# An antibody Fv against a YCII-related protein

The target is a YCII-related domain-containing protein from Pseudomonadota: MFIISITYKVDLSLVEQHLEAHRTYLDKYYSNGIFVISGATKPRTGGTIIARASRRVIIEAIVKEDPFYKAGIADYSIVEFVPSKARVGLETLLEG

The starting antibody Fv is: VH: QVQLKQSGAELMKPGASVKISCKATGYTYTLGSAEWVKQRPGHGLEWIGEINPSAGITNYNEKFKGKATLTADTSSNTAYMQLSSLTSEDSAVYYCARESPLRSGETLQYLMEFWGQGTSVTVSS VL: DIQLTQSPASLSASVGETVTITCRASGNIDGELAWYQQKQGKSPQLLVYNADTLLDGVPSRFSGSGSGTQYSLKINSLQPEDFGNYYCQHLYDLPFTFGGGTKLELK

This is the structural model for those sequences.
């Protein structure tokens, strides 16, 4: 299981120019089950994506597809963790 | 019960291409990659590469880049490997495998638990 | 690339004997090692993962151990069904290379 932290390097007005493309990218990875949940940080200095994959290298490749990454407007950090507990109804998250 | 069924044996001419299929039934691990392994007599097992079927992301052993091409069809739960520009060195049994998440203490790792029956490829001289 | 050196390449033993197969990595693999059994004409079967953890259904006479660069598979009290080929594989970094194999034959 992975925590992807996005930190903007540019003003929000420039971020918003890429936001529709970014949301389409997110929709792709929601539809294939890799992205679990995402949202803007508060204050809005970036975003967070919770993602599932069998290997870190898969997440690293997926991050490079983000329009924000391609435009060079954000920095990315990836924290991997091993899920040990999940709420009833979310047990599939224990698969990583 | 997980079963991996590979396509049948192939007798091929040098320079041709071949596409091997691997259909999974009963496989429910959406994050598990399909893995491909080559076995020639006297050469043991060689890891070719993997494909994440959900993302279409591939990782190849550098030795097999340009030789092998991995694809997947998620709607039919089928992985494919195409071998191009066949030579006698490509004559082997090719296995597909599917990963499952396995725990050991505080670790979780995807491992090649489920294997296909193998596909024999013979390239004539 | 991390290479795995497996030894011995072949081994003859009798039913009831105890054998040990070794796997040495060219760099640290942090316990991310699997062991497979392959009987003639069959697909490989996972036995041990994470160096020392048995897959469910594998007999307790099998045991894995090791850390860092050195690993072993031990088979206590060999049974007739244990003869075949054994391979180690690391899953630490790409590519996920295999050892050269050990053929275990009935003496």
């Amino acid at each position: 299981m992975f925590i992807i932290s996005i930190t903007y390097k540019v003003d929000l007005s420039l971020v918003e120019q890429h936001l529709e493309a970014h949301r389409t990218y997110l929709d792709k990875y929601y539809s294939n089950g890799i992205f679990v949940i995402s949202g803007a940080t508060k204050p809005r200095t970036g975003g967070t994506i919770i993602a599932r994959a069998s290997r870190r290298v898969i997440i690293e490749a997926i991050v490079k597809e983000d329009p924000f990454y391609k435009a060079g407007i954000a920095d990315y950090s990836i924290v991997e963790f091993v899920p040990s507990k999940a709420r009833v109804g979310l047990e599939t998250l224990l698969e990583g | 019960q997980v079963q991996l069924k590979q396509s049948g044996a192939e007798l091929m001419k040098p320079g041709a291409s071949v596409k091997i299929s691997c259909k999974a039934t009963g496989y429910t691990y959406t994050l598990g990659s399909a893995e491909w392994v080559k076995q020639r007599p006297g050469h043991g097992l060689e890891w070719i590469g993997e494909i994440n079927p959900s993302a279409g992301i591939t990782n190849y052993n550098e030795k097999f880049k340009g030789k092998a091409t991995l694809t997947a069809d998620t709607s039919s739960n089928t992985a494919y490997m195409q071998l191009s520009s066949l030579t006698s060195e490509d004559s082997a049994v090719y296995y597909c495998a599917r990963e499952s998440p396995l725990r050991s203490g505080e670790t979780l790792q995807y491992l090649m638990e489920f294997w296909g029956q193998g596909t024999s490829v013979t390239v004539s001289s | 690339d991390i290479q795995l050196t497996q030894s011995p390449a072949s081994l003859s033993a009798s039913v009831g004997e105890t054998v040990t197969i070794t796997c040495r990595a060219s760099g640290n693999i942090d316990g991310e090692l699997a062991w497979y059994q392959q009987k003639q004409g069959k697909s490989p079967q996972l036995l041990v993962y994470n160096a020392d953890t048995l897959l469910d259904g594998v007999p307790s006479r099998f045991s894995g151990s090791g850390s860092g660069t050195q690993y072993s598979l031990k088979i206590n009290s060999l049974q007739p069904e244990d003869f075949g080929n054994y391979y180690c594989q690391h899953l630490y970094d790409l590519p996920f290379t295999f050892g050269g194999g050990t053929k275990l034959e009935l003496k």

The site includes the target's Asn32 and Ile34, the Arg52–Arg55 loop, a helix carrying Ile58, Ala61 and Ile62, the Val82–Ser84 loop and the tail ending at Gly96. Antibody residues take H: (heavy) or L: (light) and are numbered sequentially along each chain; unprefixed residues are the target's. All structures and binding effects here are model predictions, not experimental findings. The starting design is the first lead.

## Contacts around the Arg55 loop, helix and tail

For this binder, H:Leu31 to Met (CDR-H1) with H:Glu50 to Arg (CDR-H2) is predicted to hinder binding severely. In the lead, the leucine rests against Arg52 and Ala53, and the glutamate forms a salt bridge with Arg55. The variant cannot be placed reliably, but facing Arg55 with another positive charge is a plausible cause. Both changes are dropped.

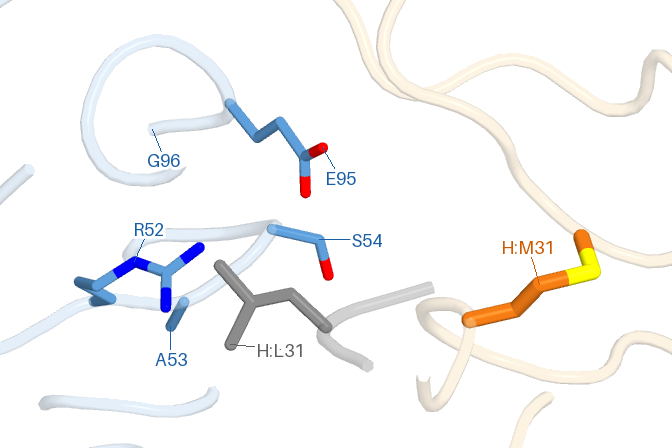
H:Leu31 to Met, overlaid on the earlier pose near Arg52 and Ala53, with the old side chain gray, the new one orange and target residues blue. Dashes in these pictures mark polar contacts in a single prediction; the text follows the consensus of the predictions, so the two can differ.

Incorporating H:Tyr29 to Arg (CDR-H1) and H:Pro101 to Asp (CDR-H3) is expected to reduce affinity sharply. Both original residues lie against Glu95, and no dependable pose emerges without them. Aspartate may repel Glu95, and losing proline may loosen the loop. The lead stands.

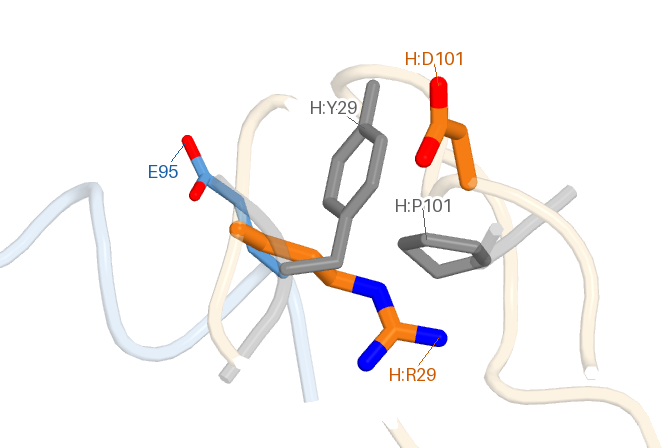
H:Tyr29 to Arg and H:Pro101 to Asp beside Glu95.

With H:Tyr29 to Asn and H:Ile57 to Met (CDR-H2), computed binding is roughly level with the current lead. Asparagine replaces ring packing on Glu95 with a hydrogen bond. Methionine meets Ile58 and Ala61, where isoleucine meets Ala61 and Ile62, so the helix keeps a nonpolar partner. Neither change is kept.

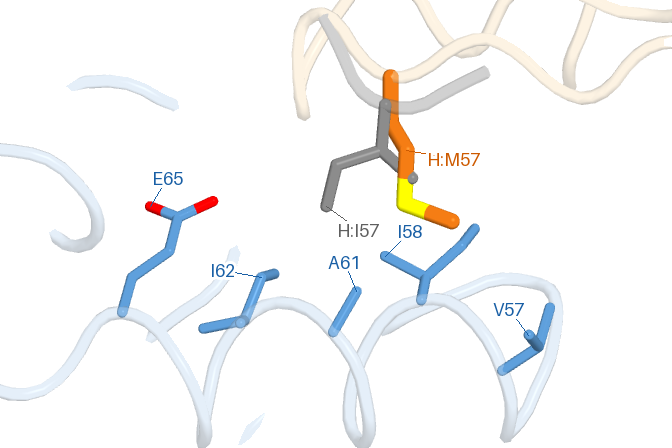
H:Ile57 to Met near Ile58, Ala61 and Ile62.

Changing H:Ala55 to Thr (CDR-H2) and H:Tyr110 to Gly (CDR-H3) is predicted to hinder binding greatly. The alanine only grazes Tyr29, Asn32 and Ile34, whereas the tyrosine sits against Ser54 and Glu95 and hydrogen-bonds to the Glu95 backbone. The new pose is uncertain, though removing the ring probably leaves a gap. The pair is discarded.

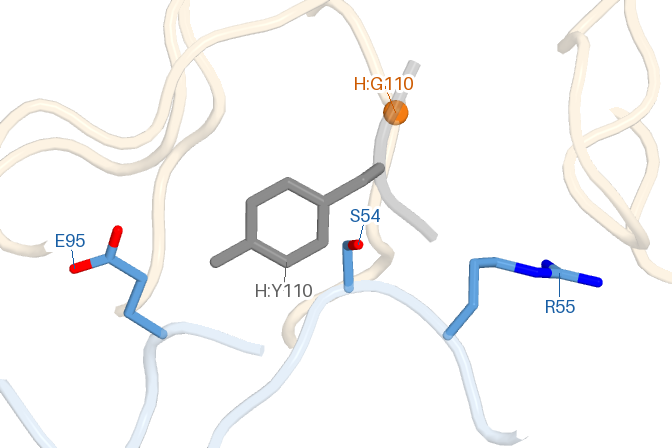
H:Tyr110 to Gly near Ser54, Arg55 and Glu95.

Introducing H:Asn52 to Asp (CDR-H2) and H:Tyr110 to Trp should reduce affinity, according to the model. Again there is no trustworthy pose. Aspartate would put a charge where asparagine touches nonpolar Ile58, and tryptophan is bulkier than tyrosine and lacks its hydroxyl. Either could matter, and neither is retained.

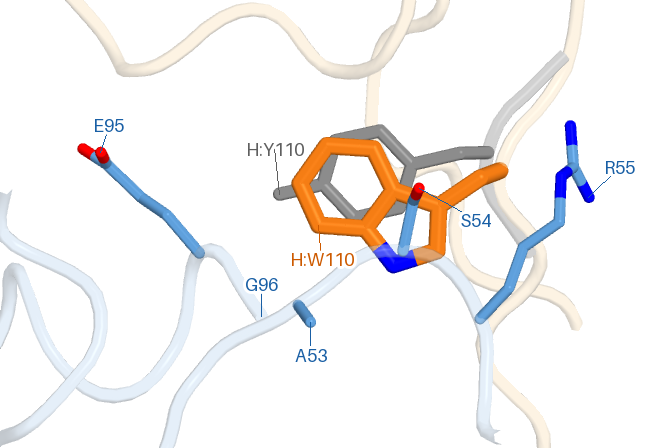
H:Tyr110 to Trp near Ser54, Arg55 and Glu95.

## Around Ser54, Ile58 and Arg52

For H:Ser33 to Asn (CDR-H1) with H:Asn52 to Leu, the predicted result is a large gain over the current lead. Serine merely brushes Ser54 and Ile58, while the longer asparagine hydrogen-bonds to Ser54. Leucine keeps the Ile58 contact and makes it hydrocarbon against hydrocarbon, likely a better match than an amide. H:Leu31 loses Ala53. The credit cannot be divided, and both changes enter the lead.

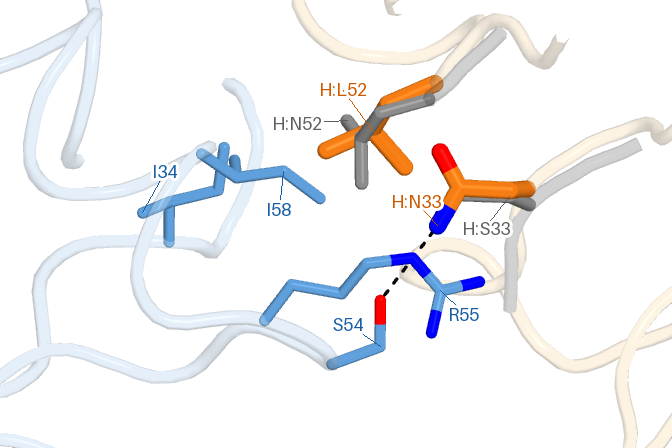
H:Ser33 to Asn and H:Asn52 to Leu near Ile34, Ser54 and Ile58.

In this background, H:Asn33 to Tyr with L:Leu94 to Lys (CDR-L3) hinders predicted binding. Tyrosine trades the Ser54 hydrogen bond for packing on Arg55. The light-chain leucine skims Arg55 and Val57, and lysine skims only Val57. CDR-H1 gains contacts, but CDR-H2 loses those with Asn32 and Ile62 and the H:Leu52 packing on Ile58, suggesting that the ring may shift the fit. The lead is unchanged.

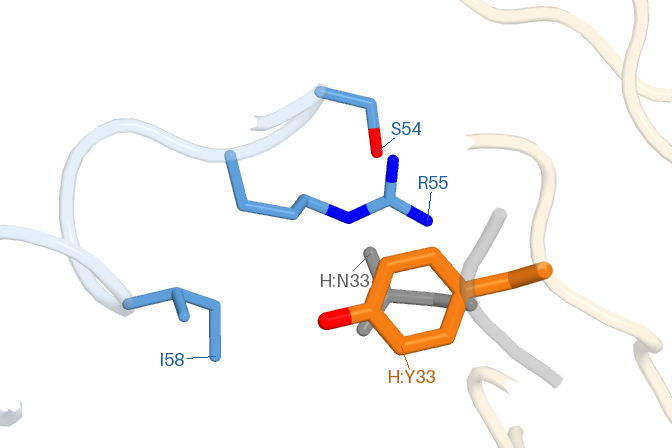
H:Asn33 to Tyr near Ser54, Arg55 and Ile58.

Incorporating H:Leu31 to Glu and H:Glu35 to Asp, both in CDR-H1, is expected to lower affinity. H:Glu31 gives up Ile34 but packs against Arg52 and Ala53 and forms a salt bridge with Arg52. H:Asp35, one carbon shorter than glutamate, loses the bridge to Arg55. Amid other shifts, H:Leu52 also leaves Ile58. The new ion pair apparently cannot cover these losses, and the variant is set aside.

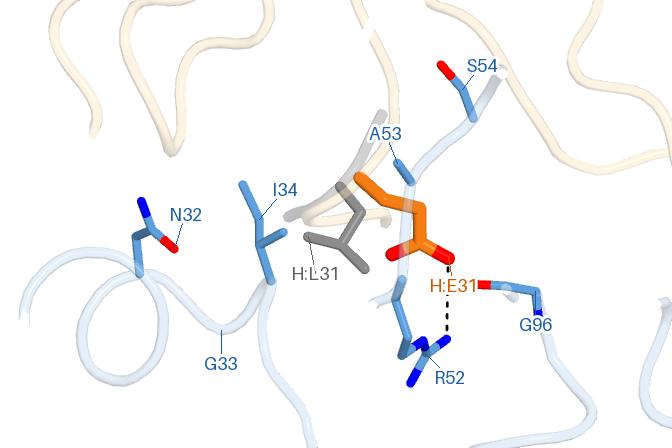
H:Leu31 to Glu near Ile34, Arg52 and Ala53.

## The CDR-H3 tip and CDR-L3

With H:Glu106 to Asp (CDR-H3) and L:Leu91 to Thr (CDR-L3), the computed result is a gain over the current lead. Either acid only grazes Val82 and Ser84, and neither residue at L:91 has a lasting target contact. L:Leu94 now packs against Arg55, which hints at an indirect adjustment, but the contacts do not really explain the gain. Both changes carry forward.

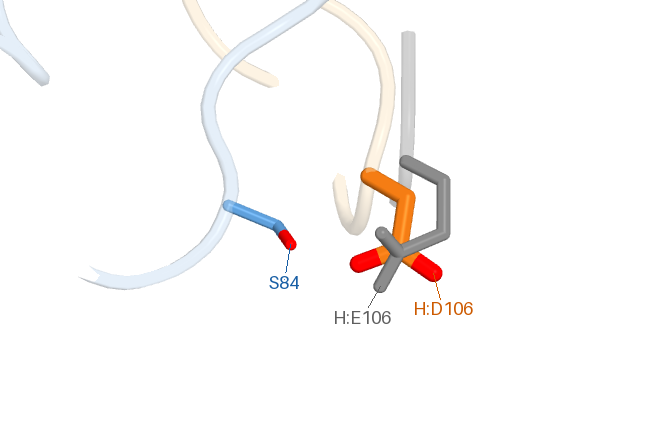
H:Glu106 to Asp beside Ser84.

For this binder, H:Ser54 to Asn (CDR-H2) with L:Leu94 to Tyr is predicted to hinder binding. Locally the contacts grow: asparagine still hydrogen-bonds with Asn32 and also packs against it, while tyrosine adds Val57 to the Arg55 contact. Elsewhere, despite gains at Ala53 and Glu95, H:Tyr29 loses its hydrogen bond to the Gly96 backbone, H:Leu31 leaves Ile34, and H:Glu50 stops packing against Arg55. The added bulk may displace the binder, and neither change stays.

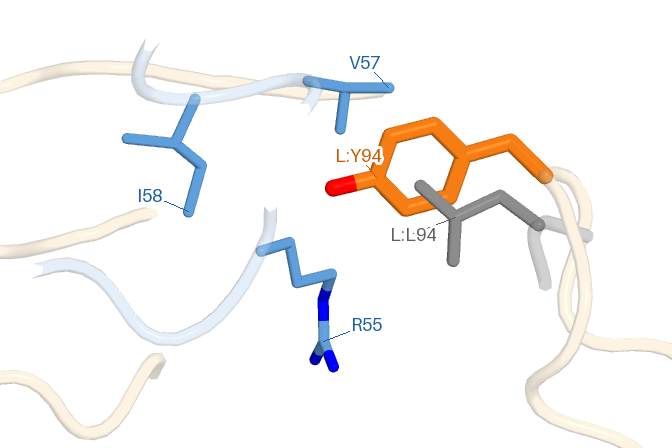
L:Leu94 to Tyr near Arg55, Val57 and Ile58.

## The helix face and the partners of Arg55

Incorporating H:Ile57 to Leu and H:Leu108 to Gly (CDR-H3) is expected to cut affinity steeply. The isoleucine covers Ile58, Ala61 and Ile62, whereas H:Leu108 only brushes Val82 and Gly96. With no reliable pose the cause stays open: leucine branches differently, and glycine may make CDR-H3 too flexible. The lead holds.

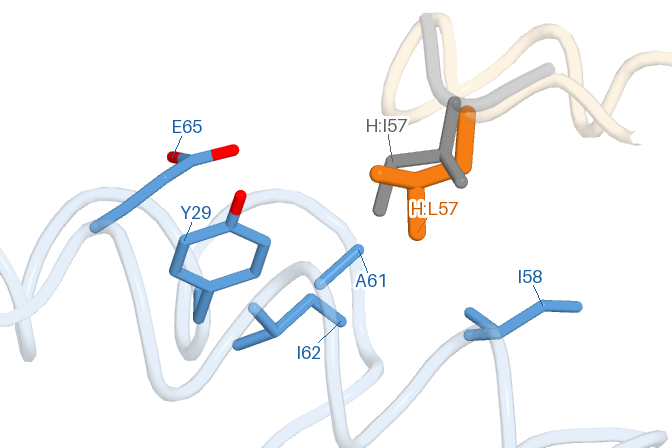
H:Ile57 to Leu, overlaid on the earlier pose near Ile58, Ala61 and Ile62.

For H:Asn33 to Gln with H:Glu99 to Asp (CDR-H3), the modelled result is a loss relative to the current lead. The shorter acid keeps its salt bridge with Arg55, but the longer amide loses its hydrogen bond to Ser54. Hydrogen bonds to Asn32 and Gly96 also go, while H:Leu31 gains a backbone bond to Ser54. Side-chain length at H:33 may therefore matter as much as polarity. Both changes are dropped.

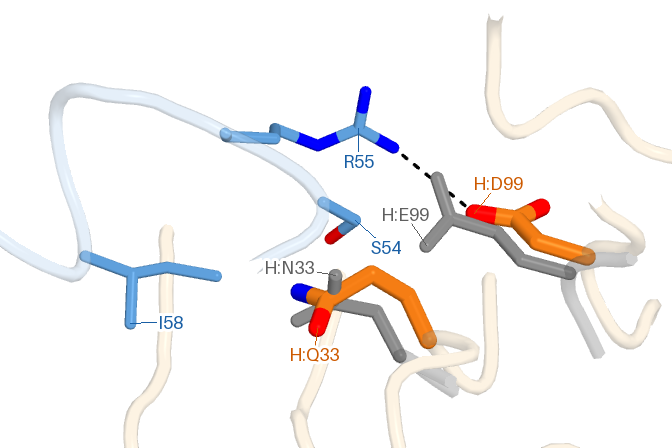
H:Asn33 to Gln and H:Glu99 to Asp near Ser54, Arg55 and Ile58.

Combining H:Ile57 to Glu with H:Arg103 to Lys (CDR-H3) is predicted to hinder binding badly. Glutamate retains only Ile62 of the nonpolar patch and comes close to the like-charged Glu65. Arginine hydrogen-bonds to the backbones of Pro83 and Leu94, whereas lysine scarcely reaches Leu94. Charge alone seems a poor substitute for the broad, hydrogen-donating guanidinium group. The lead remains.

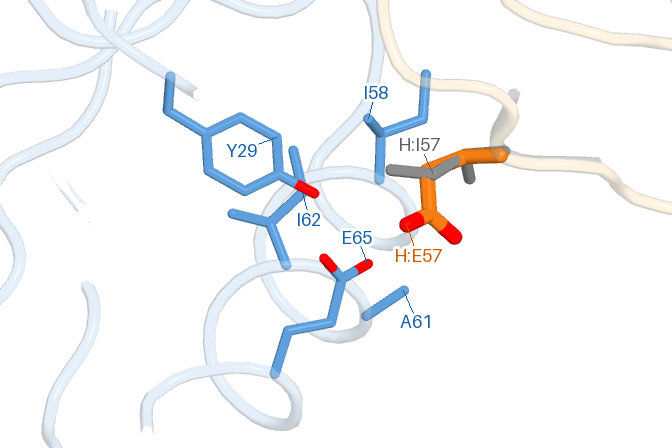
H:Ile57 to Glu near Ile58, Ala61, Ile62 and Glu65.

Introducing H:Asp106 to Glu and L:Phe96 to Thr (CDR-L3) is expected to reduce affinity. The restored glutamate grazes Val82 but no longer Ser84. Phenylalanine lies against Arg55, as aromatic rings often do with arginine, and the small threonine makes no persistent contact. Losing the ring is a plausible cause, though the reversion may contribute. Neither is adopted.

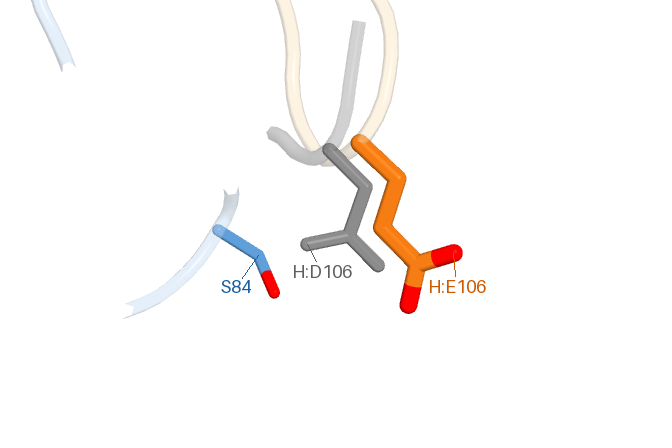
H:Asp106 to Glu beside Ser84.

Returning H:Asn33 to Ser and H:Leu52 to Asn gives a large predicted loss against the current lead. The Ser54 hydrogen bond disappears, and packing on Ile58 fades to a light touch. H:Tyr29 loses Gly96 and H:Leu31 moves from Ile34 to Ala53, although H:Tyr110 regains its bond to the Glu95 backbone. This supports the value of the asparagine–leucine pair, which stays in place.

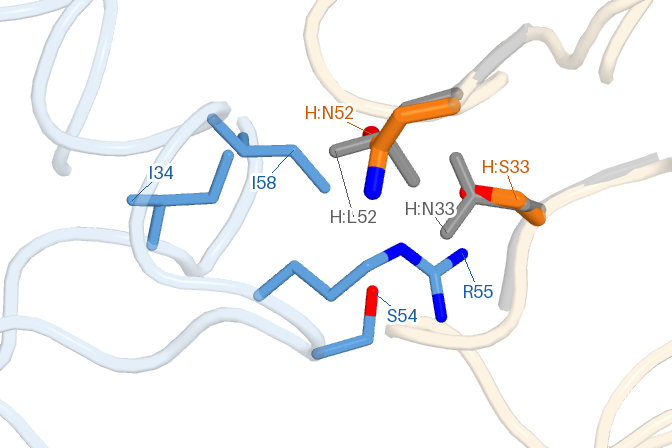
H:Asn33 to Ser and H:Leu52 to Asn near Ile34, Ser54 and Ile58.

## What the target asks of a binder

The best design carries H:Ser33 to Asn, H:Asn52 to Leu, H:Glu106 to Asp and L:Leu91 to Thr. It has a confidently modelled interface and is predicted to bind far better than the start.

Its sequence is: VH: QVQLKQSGAELMKPGASVKISCKATGYTYTLGNAEWVKQRPGHGLEWIGEILPSAGITNYNEKFKGKATLTADTSSNTAYMQLSSLTSEDSAVYYCARESPLRSGDTLQYLMEFWGQGTSVTVSS VL: DIQLTQSPASLSASVGETVTITCRASGNIDGELAWYQQKQGKSPQLLVYNADTLLDGVPSRFSGSGSGTQYSLKINSLQPEDFGNYYCQHTYDLPFTFGGGTKLELK

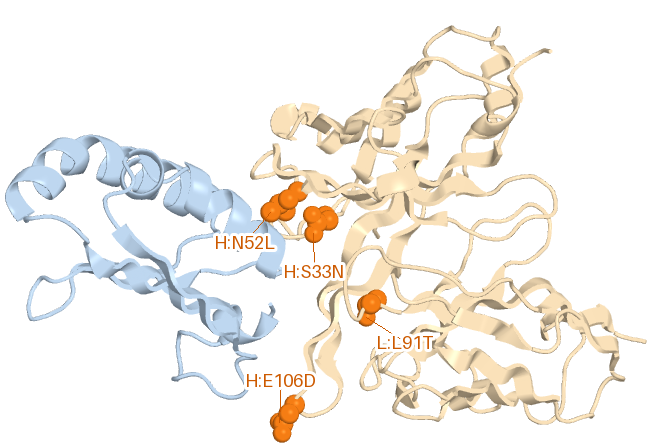
The final complex, with the target pale blue, the binder pale orange and side chains that differ from the start as orange spheres.

The predictions favor surrounding Arg55 with acids long enough to reach it (H:Glu35, H:Glu50, H:Glu99) and with nonpolar cover (L:Leu94, L:Phe96). The Ile58–Ile62 helix face suits aliphatic partners such as H:Leu52 and H:Ile57, while H:Leu31 covers Ile34 and Arg52.

Hydrogen bonds appear to need specific geometry: H:Asn33 to Ser54, H:Ser54 to Asn32, H:Arg103 to the Pro83 and Leu94 backbones, and H:Tyr29 to the Gly96 backbone. H:Pro101 and H:Tyr110 pack against the tail. H:Asp106 and L:Thr91 are favored together, for unclear reasons.

Because every change comes paired with another, the cautions are inferences. The predictions argue against positive charge facing Arg55, acids beside the helix face or Glu95, side chains larger than asparagine at H:33, and replacing H:Tyr110 or shrinking L:Phe96. A new local contact is worth judging against what the rest of the interface gives up.